Designing a minibinder for the Edwardsiella kappa-fimbriae regulatory protein

The target is the kappa-fimbriae regulatory protein from Edwardsiella.

Target sequence: MDKRIPLRSGISHFTAATRKKGRLCSGDLSENQFWLLVEISPISSEKIIDAMWEYLILGHTRKEICERIGVSNGYLSTSLGRLSYIHHIVSCLAGYYKT

Starting binder, 93 residues: SEEDEEAEEELEEMLKSFKRKSKIFLSLLESAPPGEVEAIYLIAMAFSDVAGEQMEDMAKKSSTPKAKEIKAEFEKAFKEAEKLFEKAVKEKQ

This is the structural model for those sequences.
């Protein structure tokens, strides 16, 4: 466990400073952005990826999604947080790649 | 139990996904132009951090010998990936 001390010790202020911007909601991502974020994330469950798509892209409610797909609301909430964290890191880096 | 089998399957998928994607990140670091190395490294670190967090959460759902073995293999892969990422960054400097 100690060997898994967060690699982000050098970037933790970077992530902490912008964590307060909040979570991704429907309308925040294009379809292409969603898939790019998933690809650079470790998220691999087809069920949870489908649930996040329905929430972020299709705008379905968490209740509808959890009932239809069979994922728990807690698992969906945690997974949205994971994707939001990845998005946050990418958005912080975007300013370094201005064209 | 059925719940243990489900957790074990998810842990194995997490391990497989981590190994596959960490190799992709390593290849990107090794081929990166100098101006892109730091950004790719930071994304690889964020990927690794999330992977570790999700593995810890899933591993709490099962304490079978198989689940413990998968978690141990993940810890080894995680540490090796970090070592290789850092080596690739240093060789670009």
């Amino acid at each position: 466990m100690d060997k898994r001390i967060p690699l982000r010790s050098g970037i933790s202020h970077f992530t902490a400073a912008t964590r307060k911007k909040g979570r991704l909601c429907s309308g925040d991502l294009s379809e292409n952005q969603f898939w790019l974020l998933v690809e650079i994330s470790p998220i691999s469950s087809e069920k949870i990826i489908d649930a996040m798509w329905e929430y972020l892209i299709l705008g379905h409610t968490r209740k509808e999604i959890c009932e239809r797909i069979g994922v728990s609301n807690g698992y969906l909430s945690t997974s949205l947080g994971r994707l939001s964290y990845i998005h946050h890191i990418v958005s912080c880096l975007a300013g370094y790649y201005k064209t | 139990s059925e719940e243990d089998e489900e957790a074990e399957e998810e842990l194995e998928e997490m391990l497989k996904s981590f190994k596959r994607k960490s190799k992709i990140f390593l290849s990107l670091l090794e081929s990166a132009p100098p101006g892109e190395v730091e950004a790719i490294y930071l994304i690889a670190m964020a990927f690794s951090d999330v992977a570790g967090e999700q593995m810890e959460d899933m591993a709490k759902k099962s304490s079978t010998p198989k689940a413990k073995e998968i978690k141990a293999e993940f810890e080894k892969a995680f540490k090796e990936a970090e070592k290789l990422f850092e080596k690739a960054v240093k060789e670009k400097q």

The target site is mostly helical. It combines nonpolar and aromatic side chains (Ile11, Ile40, Tyr85, Ile86, Ile89, Leu93, Tyr97) with a loop from Ser41 to Ser44 and the positive charges of Arg8 and Arg82. The binder lays its second helix across this site, with its first helix alongside.

All structures and outcomes here are predictions from a modelled interface, not measurements. Each step makes swaps in the binder and is compared with the baseline, the best design so far.

1. What does E13K/G35S do to the starting design? Result: The variant ranks lower. In helix 1, Glu13 only grazes target Ser44, and lysine makes no lasting contact. In helix 2, Ser35 brushes target Tyr97 much as glycine does. These marginal contacts do not explain the decline.

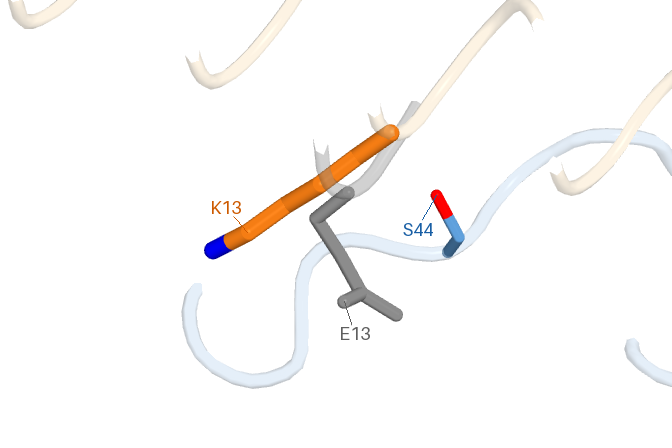
E13K near target Ser44, with the old side chain gray, the new one orange and the target's residues blue. Throughout, dashed lines are the polar contacts of just the one model drawn; some don't hold up in repeat predictions, and the text doesn't count them.

2. How does E2P/L42V compare with the starting design? Result: The modelled interface improves, and both swaps enter the baseline. In helix 2, Leu42 rests against target Ile11, whereas the shorter valine meets target Leu93, and binder Asp49 takes up contact with Ile11. Position 2 stays off the target. A smaller hydrophobic side chain may let the helix settle better, though neither swap is tested alone.

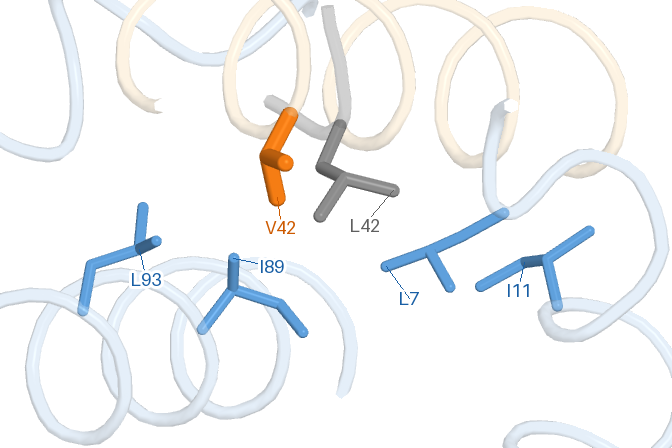
L42V among target Leu7, Ile11, Ile89 and Leu93.

3. What follows from G35S/F74L? Result: The ranking is essentially unchanged, and the baseline stays. Position 35 skims target Tyr97 either way, and position 74 in helix 3 engages the target as neither phenylalanine nor leucine. Binder Gln54 loses its packing against target Pro42, at no evident net cost.

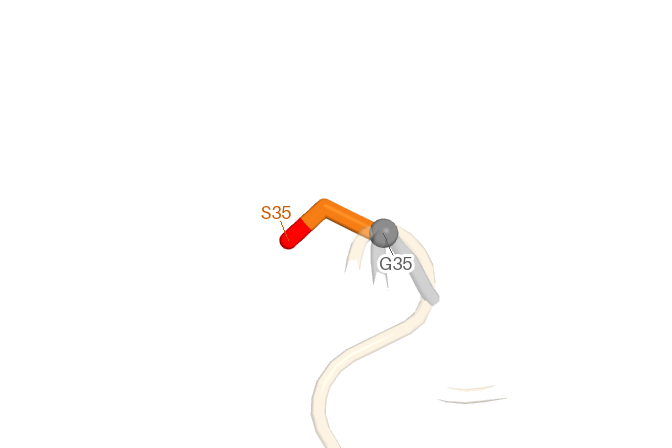
G35S, with no target residue near enough to be drawn.

4. Where does E10D/E38F/A51H/E86F rank? Result: It ranks far lower, and the binder cannot be placed reliably. In the baseline, Ala51 of helix 2 sits against target Pro42, while Glu10 is peripheral and Glu38 and Glu86 make no lasting contact. A histidine ring may not fit where a methyl group does, but the other swaps could share the blame.

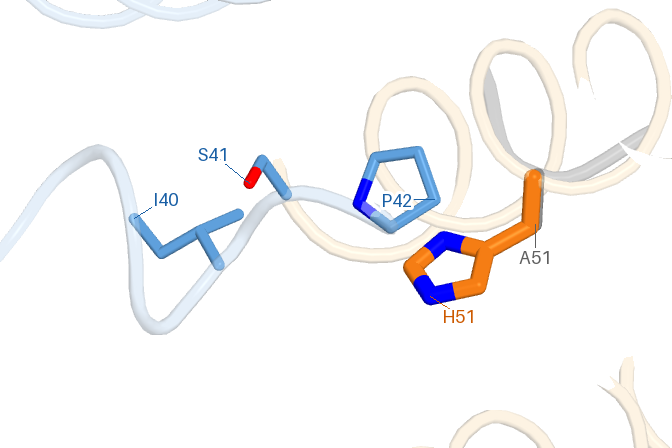
A51H beside target Ile40, Ser41 and Pro42.

5. What is the effect of K21Q/D49S? Result: The variant is predicted to bind more weakly. Lys21 in helix 1 hydrogen-bonds to the target backbone at Val38, Glu39 and Ser41, a natural job for an ammonium group among carbonyl oxygens. Neutral glutamine keeps only the bond to Ser41. Ser49 scarcely reaches target Ile11, and the binder shifts, parting its Met45 and Glu82 from target Arg8. Either swap could contribute.

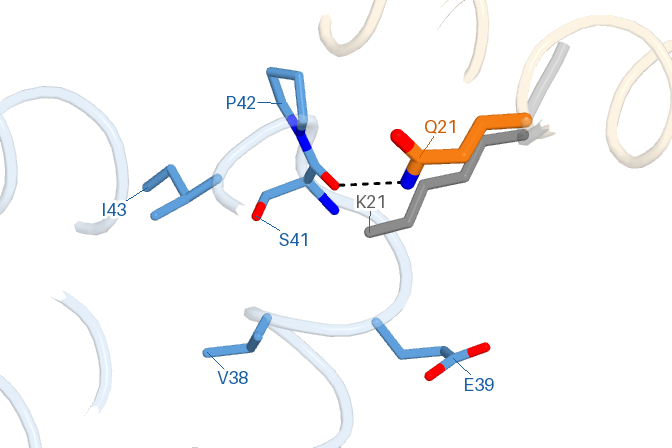
K21Q with target Val38, Glu39, Ser41, Pro42 and Ile43.

6. How does E53Y/Q93F fare? Result: The modelled interaction gets much weaker. Glu53 in helix 2 forms a salt bridge with target Arg82, which uncharged tyrosine merely brushes. At the binder's tail, position 93 gives up only a faint contact with target Arg4, so the lost charge pair is the likelier cause.

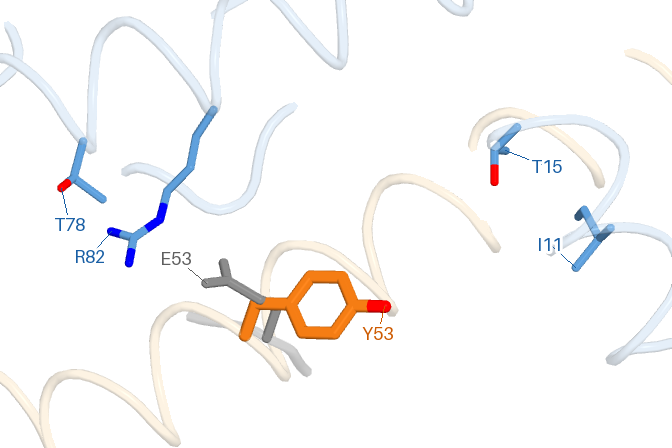
E53Y with target Ile11, Thr15, Thr78 and Arg82.

7. What happens with F25Y/A39L/I43V/F47D? Result: The design is far inferior by the score, with no dependable placement on the target. In the baseline, Phe25 meets target Ile40, Ala39 meets Leu93 and Tyr97, Ile43 spans Ile40 and Leu93, and Phe47 covers Ser41 and Pro42. Reshaping this nonpolar face while adding a hydroxyl and a charge plausibly spoils its fit, though no single swap can be blamed.

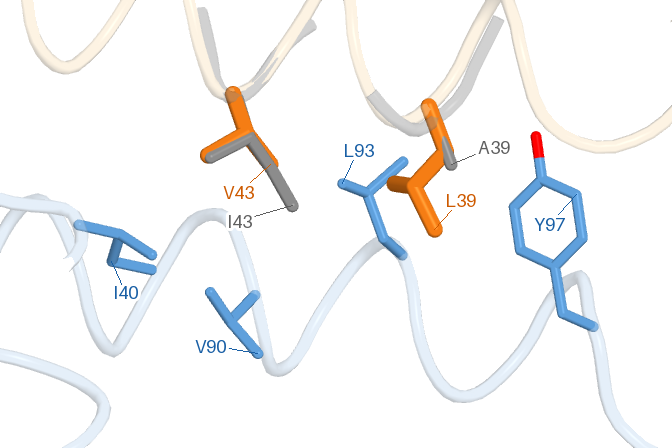
I43V and A39L laid onto the earlier design's pose, with target Ile40, Val90, Leu93 and Tyr97.

8. What does S17V/Y41F/D49E/Q93H do? Result: The variant is predicted to bind more tightly and becomes the baseline, with all four swaps carried forward. Val17 in helix 1 packs against target Ser44, which serine only grazes. In helix 2, position 49 trades packing against target Ile11 for a hydrogen bond to Tyr85, probably because glutamate reaches one carbon farther. Positions 41 and 93 lose glancing contacts with target Pro6 and Arg4. Val17 and Glu49 are the likely contributors, but their shares are unknown.

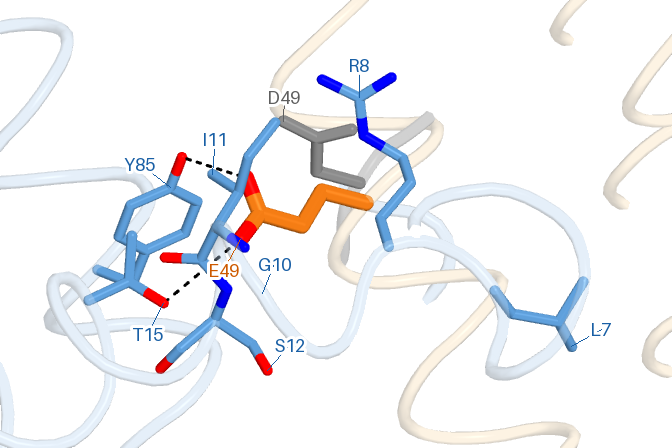
D49E with nearby target residues, including Arg8, Ile11, Thr15 and Tyr85.

9. How does E49A/V50N compare with this baseline? Result: The modelled interface deteriorates sharply. Alanine cannot keep the hydrogen bond to target Tyr85. Val50 nestles among target Pro42, Arg82, Tyr85 and Ile86, whereas asparagine loses Ile86 and bonds to the Arg82 backbone. Binder Glu53 also loses its salt bridge to Arg82, although binder Glu82 gains one to target Arg8. The new bonds apparently fail to repay these losses and the cost of burying a polar amide.

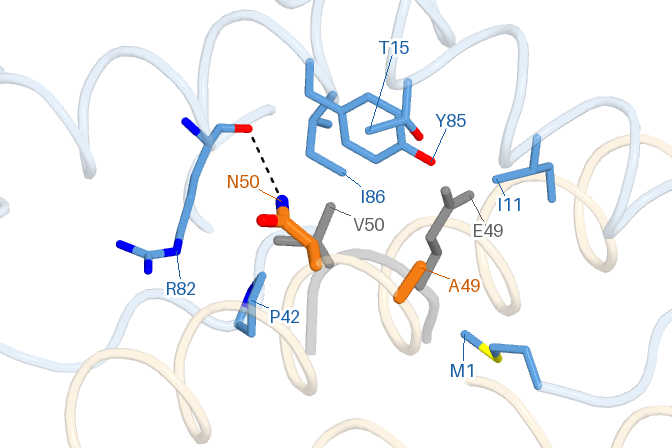
V50N and E49A with target residues including Pro42, Arg82, Tyr85 and Ile86.

10. What comes of E49D/Q54R/F78L/K79E? Result: The variant ranks much lower, and its position on the target is uncertain. Baseline Gln54 in helix 2 bonds to the backbone of target Pro42 and lies against Arg82, so an arginine there could meet charge repulsion. Shortening Glu49 may also cost the bond to target Tyr85. The helix 3 positions, 78 and 79, have little or no target contact to lose.

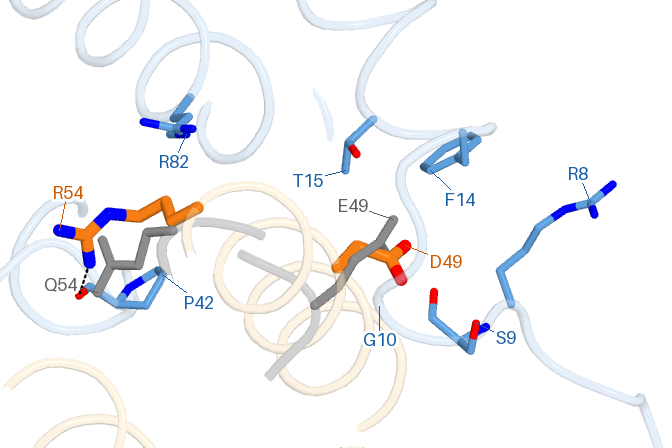
Q54R and E49D with target residues including Arg8, Thr15, Pro42 and Arg82.

11. Where does K21Q/F25L/F47N/F78L stand? Result: It is predicted to bind far more weakly, and no trustworthy arrangement of the complex emerges. The swaps remove the lysine that bonds to the target backbone, along with the rings covering target Ile40, Ser41 and Pro42. The hold on this whole stretch probably suffers, but the effects cannot be separated.

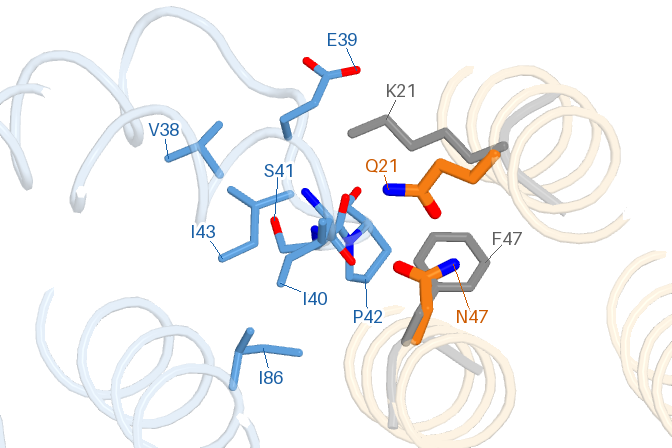
K21Q and F47N laid onto the earlier design's pose, with target Val38 through Ile43 and Ile86.

12. How does the design respond to V17D/V42L/M45Y/E53L? Result: The modelled interaction gets far weaker. Asp17 still meets target Ser44, Leu42 touches target Ile89 as well as Leu93, and position 45 moves from target Arg8 to Leu7. Leu53 cannot form the salt bridge to target Arg82. The binder shifts, gaining contacts from its Arg20 to target Glu39 and its Glu36 to Tyr97, but losing Gln54's packing against Pro42 and Glu82's bridge to Arg8. As in step 6, the missing Glu53 is a reasonable suspect.

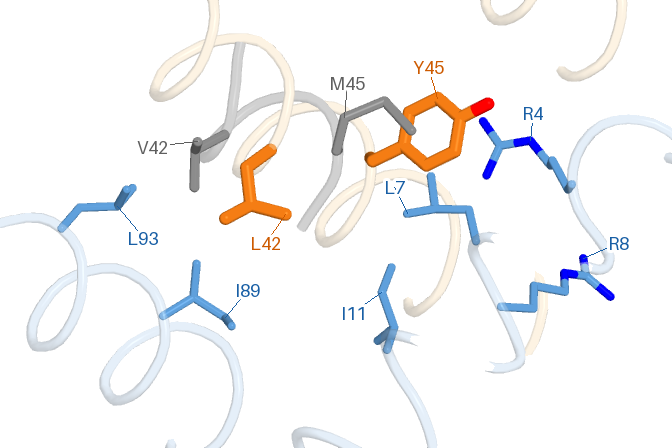
V42L and M45Y with target residues including Leu7, Arg8, Ile89 and Leu93.

13. What is the outcome of F47K/E49R/E53N/E82I? Result: By the score it is far inferior, and its docking is unresolved. Gone are the ring over target Ser41 and Pro42 and the glutamates paired with target Tyr85, Arg82 and Arg8. A more positive binder face probably suits these arginines poorly.

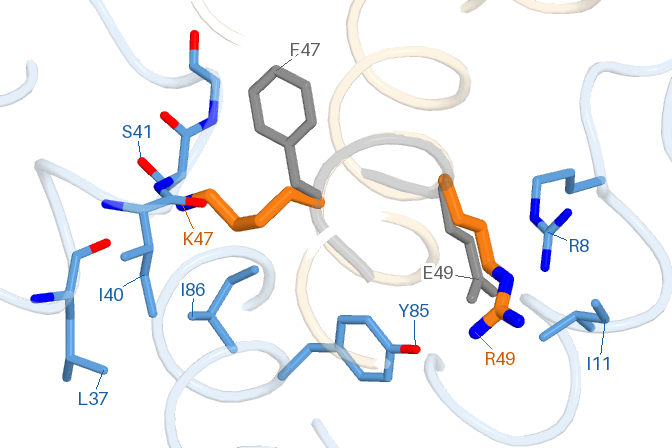
F47K and E49R laid onto the earlier design's pose, with target residues including Arg8, Ser41, Pro42 and Tyr85.

14. How does A51I/E53K rank? Result: It ranks far lower, with no reliable binding geometry. Isoleucine adds branched bulk where alanine meets target Pro42, and lysine reverses the charge facing target Arg82. Crowding and repulsion would agree with steps 4 and 6, and either or both may be at work.

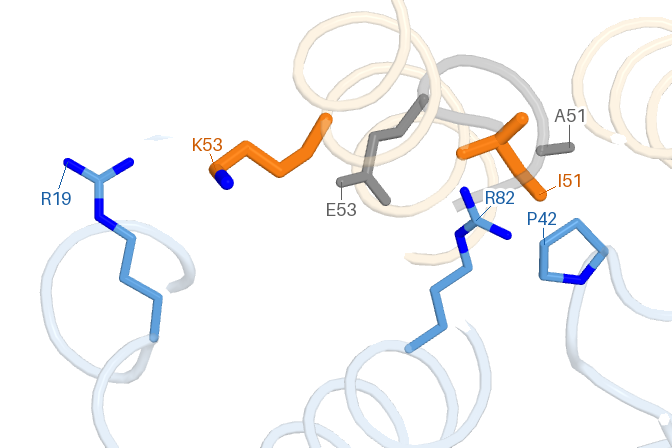
E53K and A51I with target Arg19, Pro42 and Arg82.

15. What does F47M/A51R/E75G/K79E change? Result: Predicted binding is much weaker, and the binder's placement is again in doubt. Methionine is hydrophobic but lacks the flat ring that Phe47 lays over target Ser41 and Pro42, while arginine is far larger than Ala51. These helix 2 swaps are likelier causes than those at 75 and 79, which lie off the interface, though glycine could destabilize helix 3.

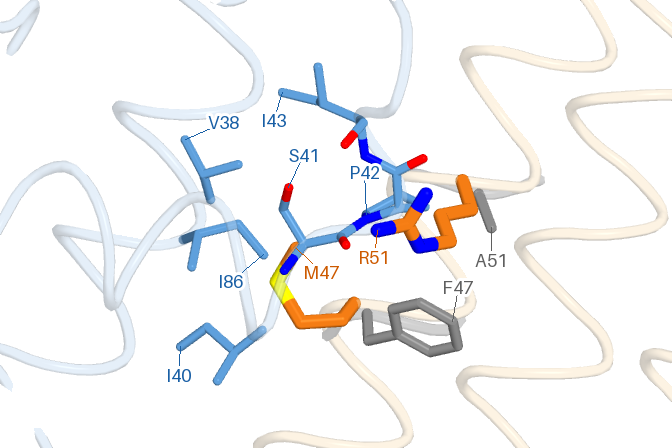
F47M and A51R laid onto the earlier design's pose, with target residues including Ile40, Ser41, Pro42 and Ile86.

16. What follows from F25L/E75Y? Result: The modelled interface deteriorates. Phe25 in helix 1 rests against target Ile40, and the smaller leucine loses that contact. Position 75 stays clear of the target in both designs, which suggests that position 25 needs reach as well as hydrophobicity.

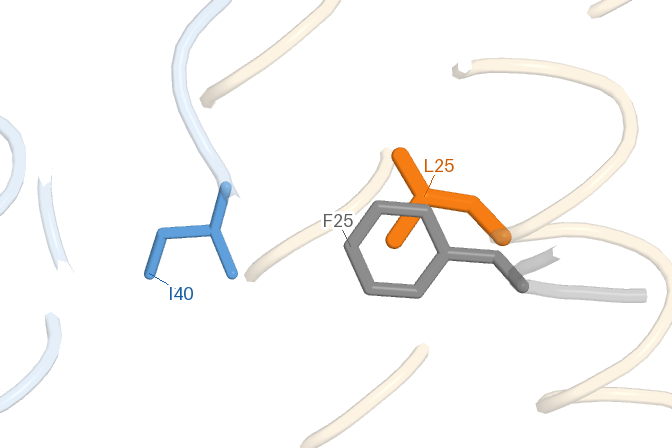
F25L beside target Ile40.

17. How does E30K/P33S/E49D/M55T fare? Result: The variant is inferior by the score. Asp49 loses glutamate's hydrogen bond to target Tyr85 and only skims Arg8, Arg19 and Tyr85. The other swapped positions have no lasting target contact before or after. This supports the inference from step 8 that length matters at position 49, although effects on the binder's own fold cannot be excluded.

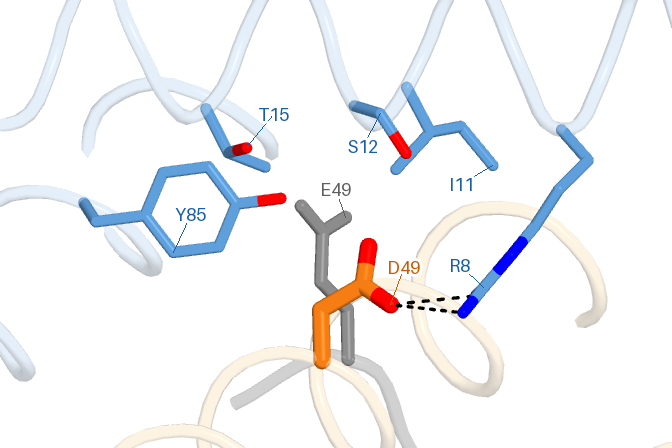
E49D with target Arg8, Ile11, Ser12, Thr15 and Tyr85.

The best design overall is the baseline from step 8. It carries E2P/L42V and S17V/Y41F/D49E/Q93H, ranks far higher than the start, and has a confidently predicted interface.

Final sequence: SPEDEEAEEELEEMLKVFKRKSKIFLSLLESAPPGEVEAIFVIAMAFSEVAGEQMEDMAKKSSTPKAKEIKAEFEKAFKEAEKLFEKAVKEKH

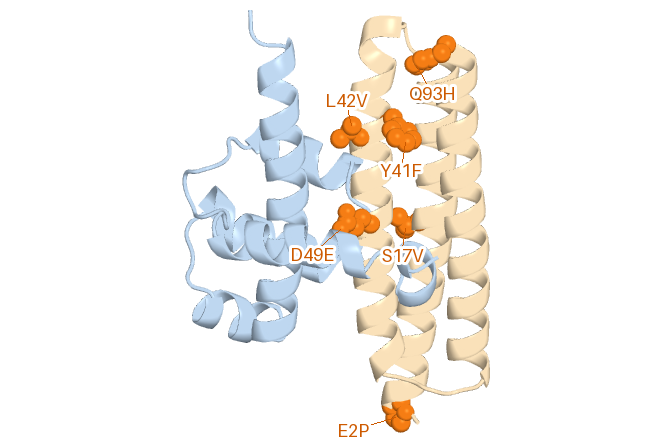
The final complex, with the target pale blue, the binder pale orange and side chains that differ from the start as orange spheres.

For this target, the predictions favor a nonpolar stripe along binder helix 2. Ala39, Val42, Ile43 and Ala46 cover the patch around target Ile89 and Leu93, while aromatic Phe47, hydrophobic Val50 and small Ala51 surround target Pro42. Helix 1 supplies Lys21 for the target backbone, the long ring of Phe25 for Ile40, and Val17 for Ser44.

Around that core they favor acidic and polar groups: binder Glu53 and Asp57 facing target Arg82, binder Glu82 facing target Arg8, Glu49 reaching target Tyr85, and Gln54 bonding to the backbone of target Pro42. They disfavor bulk at binder position 51, a polar residue at 50, a shorter side chain at 49, loss of the acid at 53, positive charges near the target's arginines, and replacement of Lys21, Phe25 or Phe47. Because every step combines swaps, each of these preferences remains an inference.